The target is a Colicin D immunity protein domain-containing protein from Denitrovibrio, possibly just one domain of it: MDVFDKMLKEAIRAARDEDLPDSVLEQIKYIYDNKTKFTDISLIDELVERLEDYEPFADVGCGNESYSTADVKRAVENILSR

The starting binder is a 126-residue nanobody: QVQLVESGGGSVQAGGSLRLSCAASGNIFSFKQMGWFRQAPGKEREGVAALLLHLEITYYADSVKGRFTVSLDNAKNTVYLQMNSLKPEDTALYYCAASEALDVWFPLKESSYDYWGQGTQVTVSA

The predicted pose of the binder on its target:
């Protein structure tokens, strides 16, 4: 399973189980469908990390290393701006 | 041209089990998702289960959740539908379907699929 497959799989899980907004899932699906345009793999790796540890209301997690919806959105924006 | 061939339909008592198979001829690796649909007499055809092949994600209709399981045998280019705890309401003509595109939002919708089998009858008696 390549990094883009992992990215989309984790985004689908986050949308089904953790209320990731559909608009964010649409952007991630766009990246997946156009992966040849997104050659900076380090940005894809960062998005995957944030999706793996995504909690939609994570502001300050006591004993948790988690990412909020805003953190995921910022990683997506960094990919799309390049 | 890819063809989809269903098998494993038949008659069974309520509470019984059946396993349907959908074999693809040709290049199954071009497909991104496969699904199972059913149509009871006098009703619209409905999605039952779907599998996003490379992502290994499954979807189920609420009416079959916990009773039906979809799986893939890569070596045989075959998708299975394991149907347990069958009810008379499960009586229908069952279709296998496939698509070369992913529909992550509506994987149980007919419009998401381009290739269809001929169907196999499942009859569940009380």
């Amino acid at each position: 399973m390549d990094v883009f497959d992992k990215m989309l799989k984790e985004a689908i899980r986050a949308a089904r189980d953790e209320d990731l907004p559909d608009s964010v899932l649409e952007q991630i699906k766009y990246i997946y469908d156009n992966k040849t345009k997104f050659t900076d793999i380090s940005l894809i790796d960062e998005l995957v990390e944030r999706l793996e540890d995504y909690e939609p209301f994570a502001d300050v997690g006591c004993g948790n290393e988690s990412y909020s919806t805003a953190d995921v959105k910022r990683a997506v924006e960094n990919i799309l701006s390049r | 041209q890819v063809q989809l061939v269903e098998s494993g339909g038949g008659s069974v008592q309520a509470g019984g089990s059946l396993r349907l198979s959908c074999a693809a001829s040709g290049n199954i690796f071009s497909f991104k998702q496969m699904g199972w649909f059913r149509q009871a007499p006098g009703k619209e055809r409905e999605g039952v289960a779907a599998l996003l092949l490379h992502l290994e994600i499954t979807y189920y209709a609420d009416s079959v959740k916990g009773r039906f399981t979809v799986s893939l045998d890569n070596a045989k280019n075959t998708v299975y539908l394991q149907m347990n705890s069958l009810k008379p309401e499960d009586t229908a003509l069952y279709y296998c379907a496939a698509s070369e595109a992913l529909d992550v939002w509506f994987p149980l919708k007919e419009s998401s699929y381009d290739y269809w089998g001929q169907g196999t009858q499942v009859t569940v008696s009380a």

Residues are numbered sequentially along each chain, not by an antibody scheme. All structures and binding effects here come from computation rather than experiment.

The site is mostly helical. The target offers hydrophobic surface at Leu8, Ile12, Leu25 and Tyr32, among the charged Asp5, Lys9, Arg16, Asp22, Glu26 and Lys29. The nanobody meets it with two loops: CDR2, carrying Leu55, Ile57 and Tyr59, and CDR3, carrying Leu102, Val104 and Trp105.

## Candidate 1: L55F/Y59F/V104L

Binder Leu55 rests against target Asp5 and Leu8, Tyr59 against Arg16, and Val104 against Ile12 and Lys29. Given L55F/Y59F/V104L, predicted binding stays level, and the starting design remains the running best. Phe55 adds packing with target Lys9 and Ile12, and Leu104 reaches Leu25, but binder Trp105 loses Lys29. Gains and losses may cancel.

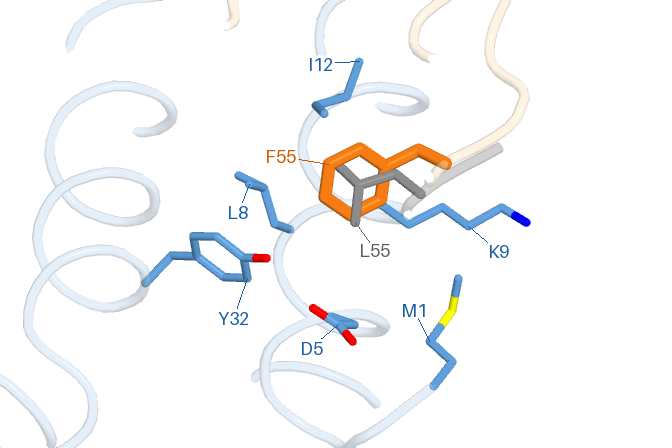
L55F near target Asp5, Leu8, Lys9 and Ile12, with the old side chain gray, the new one orange and target residues blue. Dashes in these pictures mark polar contacts in a single prediction; the text follows the consensus of the predictions, so the two can differ.

## Candidate 2: W105N

Binder Trp105 lies across target Leu25, Glu26 and Lys29. Under W105N, modelled binding is worse. No reliable pose emerges, but a small polar amide probably cannot replace the broad surface of the indole ring.

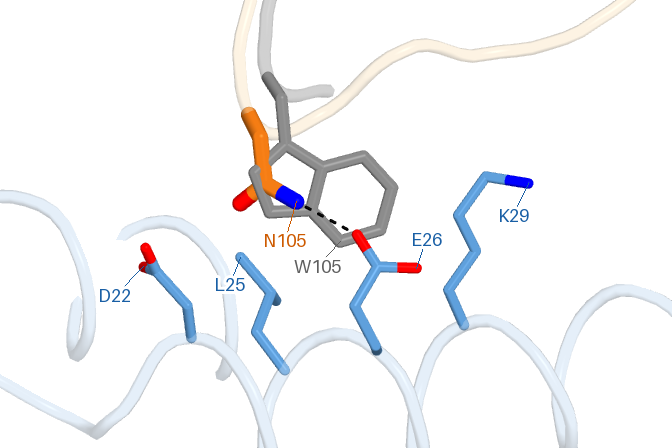
W105N beside target Asp22, Leu25, Glu26 and Lys29.

## Candidate 3: L52R/L55N

Binder Leu52 only grazes target Ile12, while Leu55 supplements its packing with a backbone hydrogen bond to target Lys9. L52R/L55N leaves the nanobody a far weaker binder in the prediction, with no dependable placement. Making both leucines polar may strip away useful hydrophobic surface, though their effects cannot be separated.

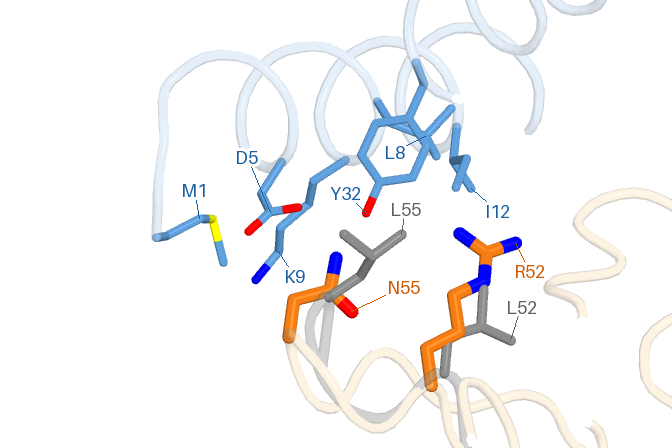
L55N and L52R laid onto the earlier pose, near target Asp5, Leu8, Lys9 and Ile12.

## Candidate 4: V104I

Binder Val104 touches target Ile12 and Lys29. With V104I in place, computed binding is stronger than for the running best, so the substitution is carried forward. Ile104 keeps those contacts and reaches target Leu8 and Leu25. Its extra carbon probably fills hydrophobic space that valine leaves open.

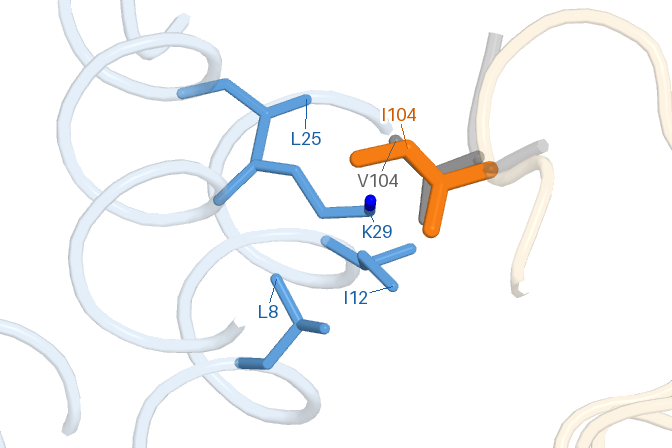
V104I among target Leu8, Ile12, Leu25 and Lys29.

## Candidate 5: L102W

In the running best, binder Leu102 leans on target Lys29 and forms a backbone hydrogen bond with it. Should L102W be adopted, the target is expected to be held far more weakly. Trp102 touches target Leu8, Lys29 and Tyr32, but the backbone hydrogen bonds at binder positions 55 and 102 disappear, and Ile104 loses target Leu8. The large ring seems to displace its neighbours.

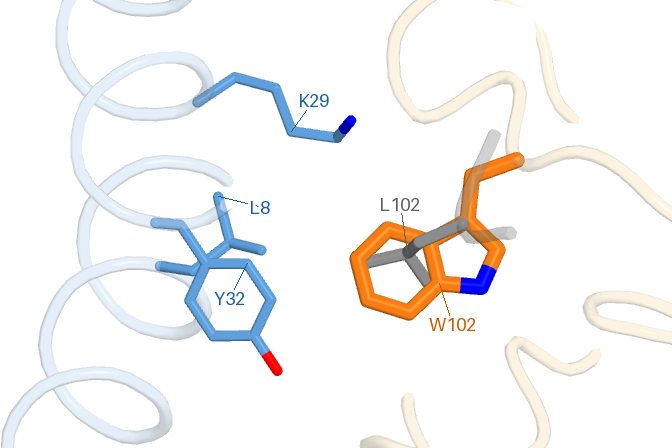
L102W with target Leu8, Lys29 and Tyr32.

## Candidate 6: L55V

Binder Leu55 still contacts target Asp5 and Leu8 and hydrogen-bonds to Lys9. Predicted binding holds level with L55V, which is not kept. Val55 trades the backbone bond for packing against target Lys9, suggesting that a smaller aliphatic group suffices here.

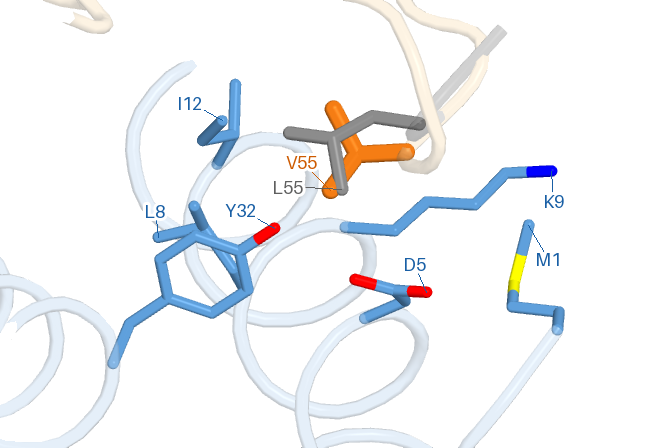
L55V facing target Asp5, Leu8 and Lys9.

## Candidate 7: I57T/L102V

Binder Ile57 sits against target Lys9 and Ile12, and Leu102 against Lys29. Under I57T/L102V, modelled binding is better, and both substitutions join the running best. Thr57 retains target Ile12, while binder Leu55 now packs against Lys9. Val102 keeps its hold on target Lys29 and adds Tyr32. Smaller side chains may let the loops settle more comfortably, but neither can be credited alone.

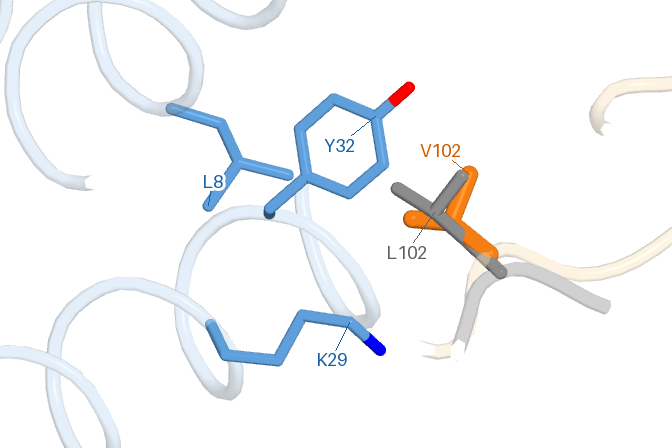
L102V with target Leu8, Lys29 and Tyr32.

## Candidate 8: L55F/Y59N/V102A

Binder Leu55 now covers target Asp5, Leu8 and Lys9, while Tyr59 meets Arg16 and Val102 meets Lys29 and Tyr32. L55F/Y59N/V102A is predicted to make a much weaker binder. Its pose is uncertain, so lost packing at binder positions 59 and 102 is only a plausible explanation.

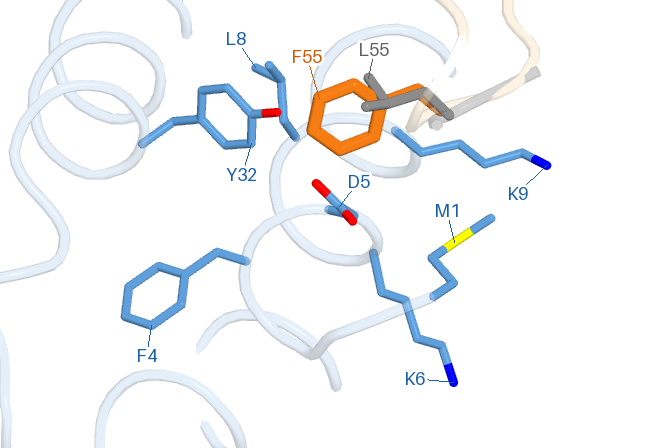
L55F laid onto the earlier pose, near target Asp5, Leu8, Lys9 and Tyr32.

## Candidate 9: F29L/L55V/T58D

Binder Phe29, in CDR1, has no steady target contact. Leu55 lies on target Asp5, Leu8 and Lys9, and binder Thr58 makes a backbone hydrogen bond to Arg16. With F29L/L55V/T58D in place, computed binding is stronger, and this becomes the running best.

Val55 touches target Leu8, Lys9 and Tyr32, while neighbouring Glu56 gains a salt bridge with target Lys9 and contact with Met1. Asp58 keeps the backbone bond, and its negative charge may suit target Arg16. Binder Leu29 still makes no steady contact. Better charge pairing is a likely contributor, though the gain belongs to the set.

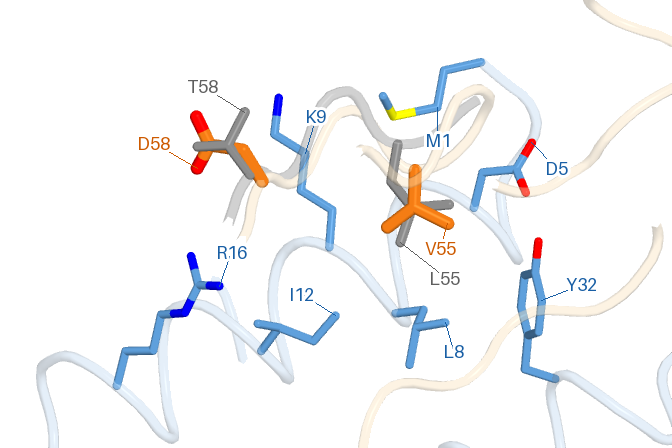
L55V and T58D with target Leu8, Lys9, Arg16 and Tyr32.

## Candidate 10: V55I/E56R

Binder Val55 nestles against target Leu8, Lys9 and Tyr32, and Glu56 pairs with Lys9. Adopting V55I/E56R is expected to loosen the hold on the target greatly. Arg56 finds no steady partner, and both Ile55 and binder Val102 lose target Tyr32, although Ile55 picks up Met1 and Asp5. Replacing a salt bridge with like charges probably hurts, but isoleucine may share the blame.

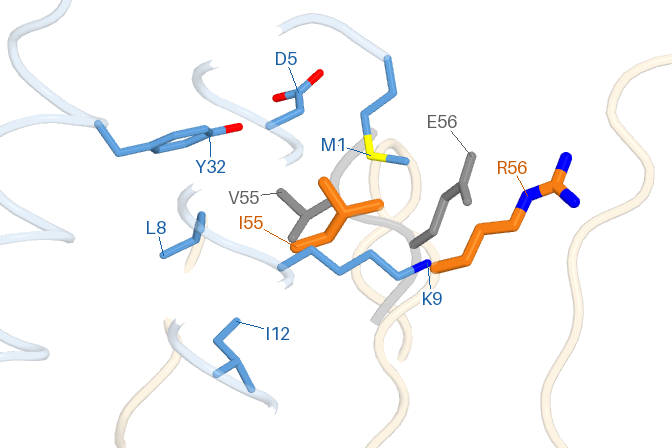
V55I and E56R near target Met1, Asp5, Leu8, Lys9 and Tyr32.

## Candidate 11: E56W/W105R

Binder Glu56 engages target Met1 and Lys9, and Trp105 now rests on target Asp22, Leu25 and Glu26. Given E56W/W105R, predicted binding drops sharply. There is no trustworthy pose, perhaps because a salt bridge and a broad packing surface vanish together.

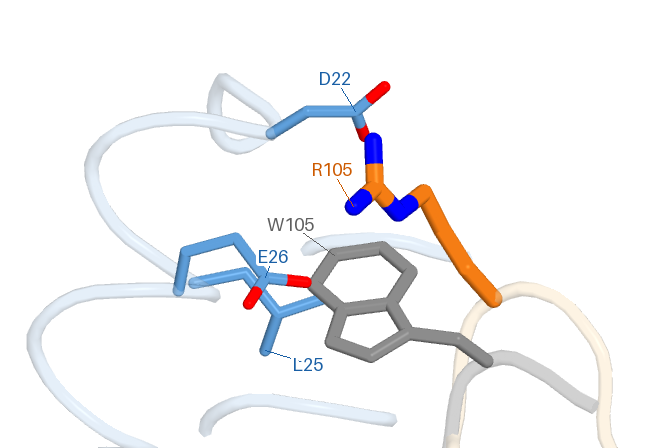
W105R beside target Asp22, Leu25 and Glu26.

## Candidate 12: V55H

Binder Val55 occupies the patch formed by target Leu8, Lys9 and Tyr32. Under V55H, modelled binding is far worse, and the complex cannot be placed with confidence. Histidine's polar ring probably suits this patch poorly. Size alone is a less likely cause, since phenylalanine is tolerated in candidate 1.

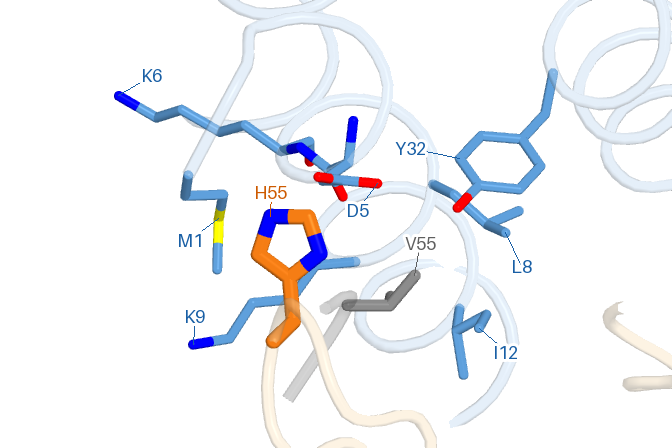
V55H laid onto the earlier pose, near target Leu8, Lys9 and Tyr32.

## Candidate 13: T57L/V102F/W105L

Binder Thr57 touches target Ile12, Val102 touches Lys29 and Tyr32, and Trp105 covers Asp22, Leu25 and Glu26. T57L/V102F/W105L yields a far weaker predicted binder. Leu57 adds target Lys9, but Phe102 trades Lys29 for Leu8, Leu105 only brushes its patch, and binder Glu56 loses its salt bridge. CDR3 may have too much bulk at 102 and too little at 105.

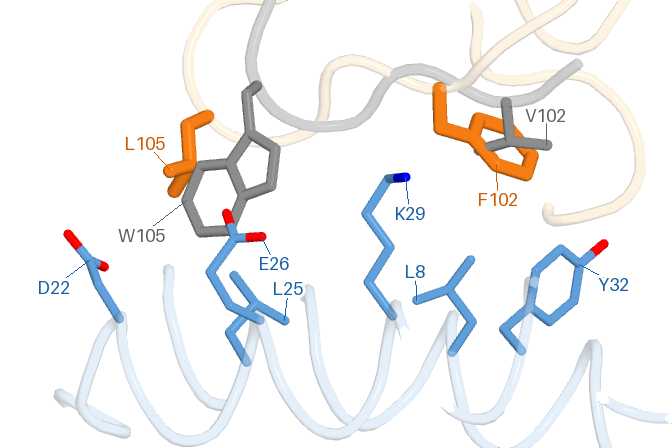
V102F and W105L with target Leu8, Asp22, Leu25, Glu26, Lys29 and Tyr32.

## Candidate 14: L52T/D58H/Y59V

Binder Leu52 skims target Ile12, while Asp58 and Tyr59 both engage target Arg16. With L52T/D58H/Y59V in place, computed binding is much weaker than for the running best. No convincing pose results, but removing both the acid and the tyrosine ring near that arginine could be responsible.

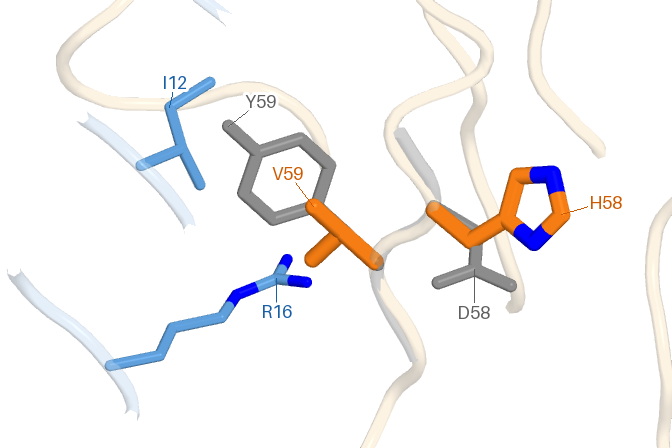
D58H and Y59V laid onto the earlier pose, with target Ile12 and Arg16.

## Candidate 15: L52F/W105R

Binder Leu52 hardly reaches target Ile12, and Trp105 spans target Asp22, Leu25 and Glu26. Should L52F/W105R be adopted, the target is predicted to be held far more weakly.

Phe52 meets target Ile12. Arg105 forms a salt bridge with target Asp22 and hydrogen bonds to the backbone of Ala15 and Leu20. However, binder Glu56 loses target Met1 and Lys9, and Val55 loses Tyr32. The new polar contacts seem to come with a shifted pose that costs more than they return.

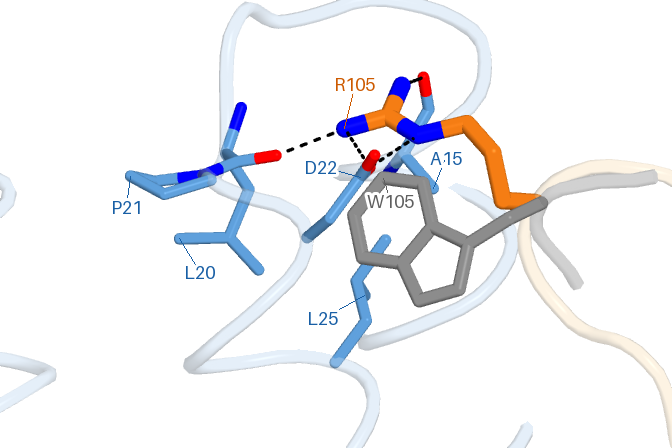
W105R with the old binder laid onto the new pose, near target Ala15, Leu20, Asp22 and Leu25.

## Candidate 16: Y59N

Binder Tyr59 lies against target Arg16. Given Y59N, predicted binding falls steeply. Asn59 hydrogen-bonds to that arginine, but binder Thr57 loses target Ile12 and Val102 loses Tyr32. The ring's packing apparently steadies the wider interface in a way the hydrogen bond does not.

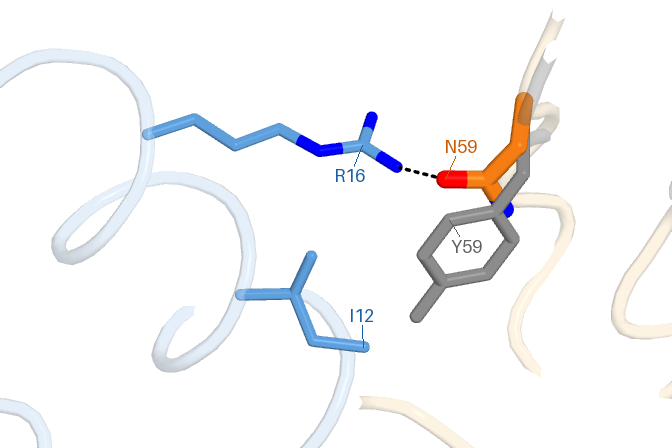
Y59N with target Ile12 and Arg16.

## What the target wants

The overall best is candidate 9, which carries F29L/L55V/I57T/T58D/L102V/V104I. It is predicted to bind far better than the start, with a confidently modelled interface.

Its sequence is: QVQLVESGGGSVQAGGSLRLSCAASGNILSFKQMGWFRQAPGKEREGVAALLLHVETDYYADSVKGRFTVSLDNAKNTVYLQMNSLKPEDTALYYCAASEAVDIWFPLKESSYDYWGQGTQVTVSA

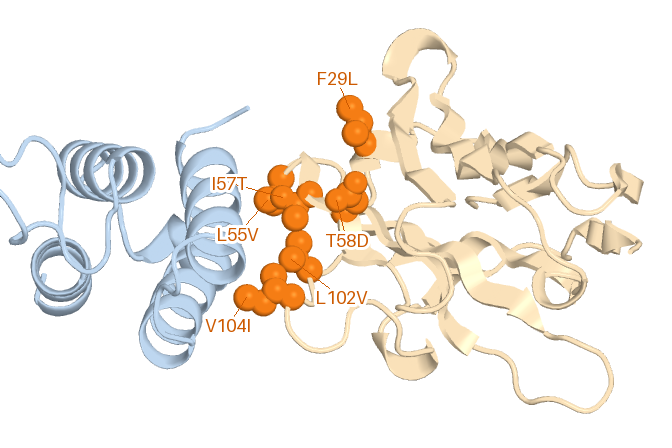
The whole final complex, with the target pale blue, the binder pale orange and side chains that differ from the start as orange spheres.

In CDR3, the predictions favor isoleucine at 104 against target Leu8 and Leu25, compact valine at 102 beside target Lys29 and Tyr32, and broad tryptophan at 105 over target Asp22, Leu25 and Glu26. In CDR2, they favor a hydrophobic residue such as valine or leucine at 55, glutamate at 56 for target Lys9, and an aromatic ring at 59 for target Arg16. Binder Thr57 and Asp58 fit too, though they, like Glu56 and Val102, are judged only through combined substitutions.

The predictions argue against large rings at 102, polar replacements at 55, a positive charge at 56, and giving up the rings at 59 or 105, even in exchange for new hydrogen bonds.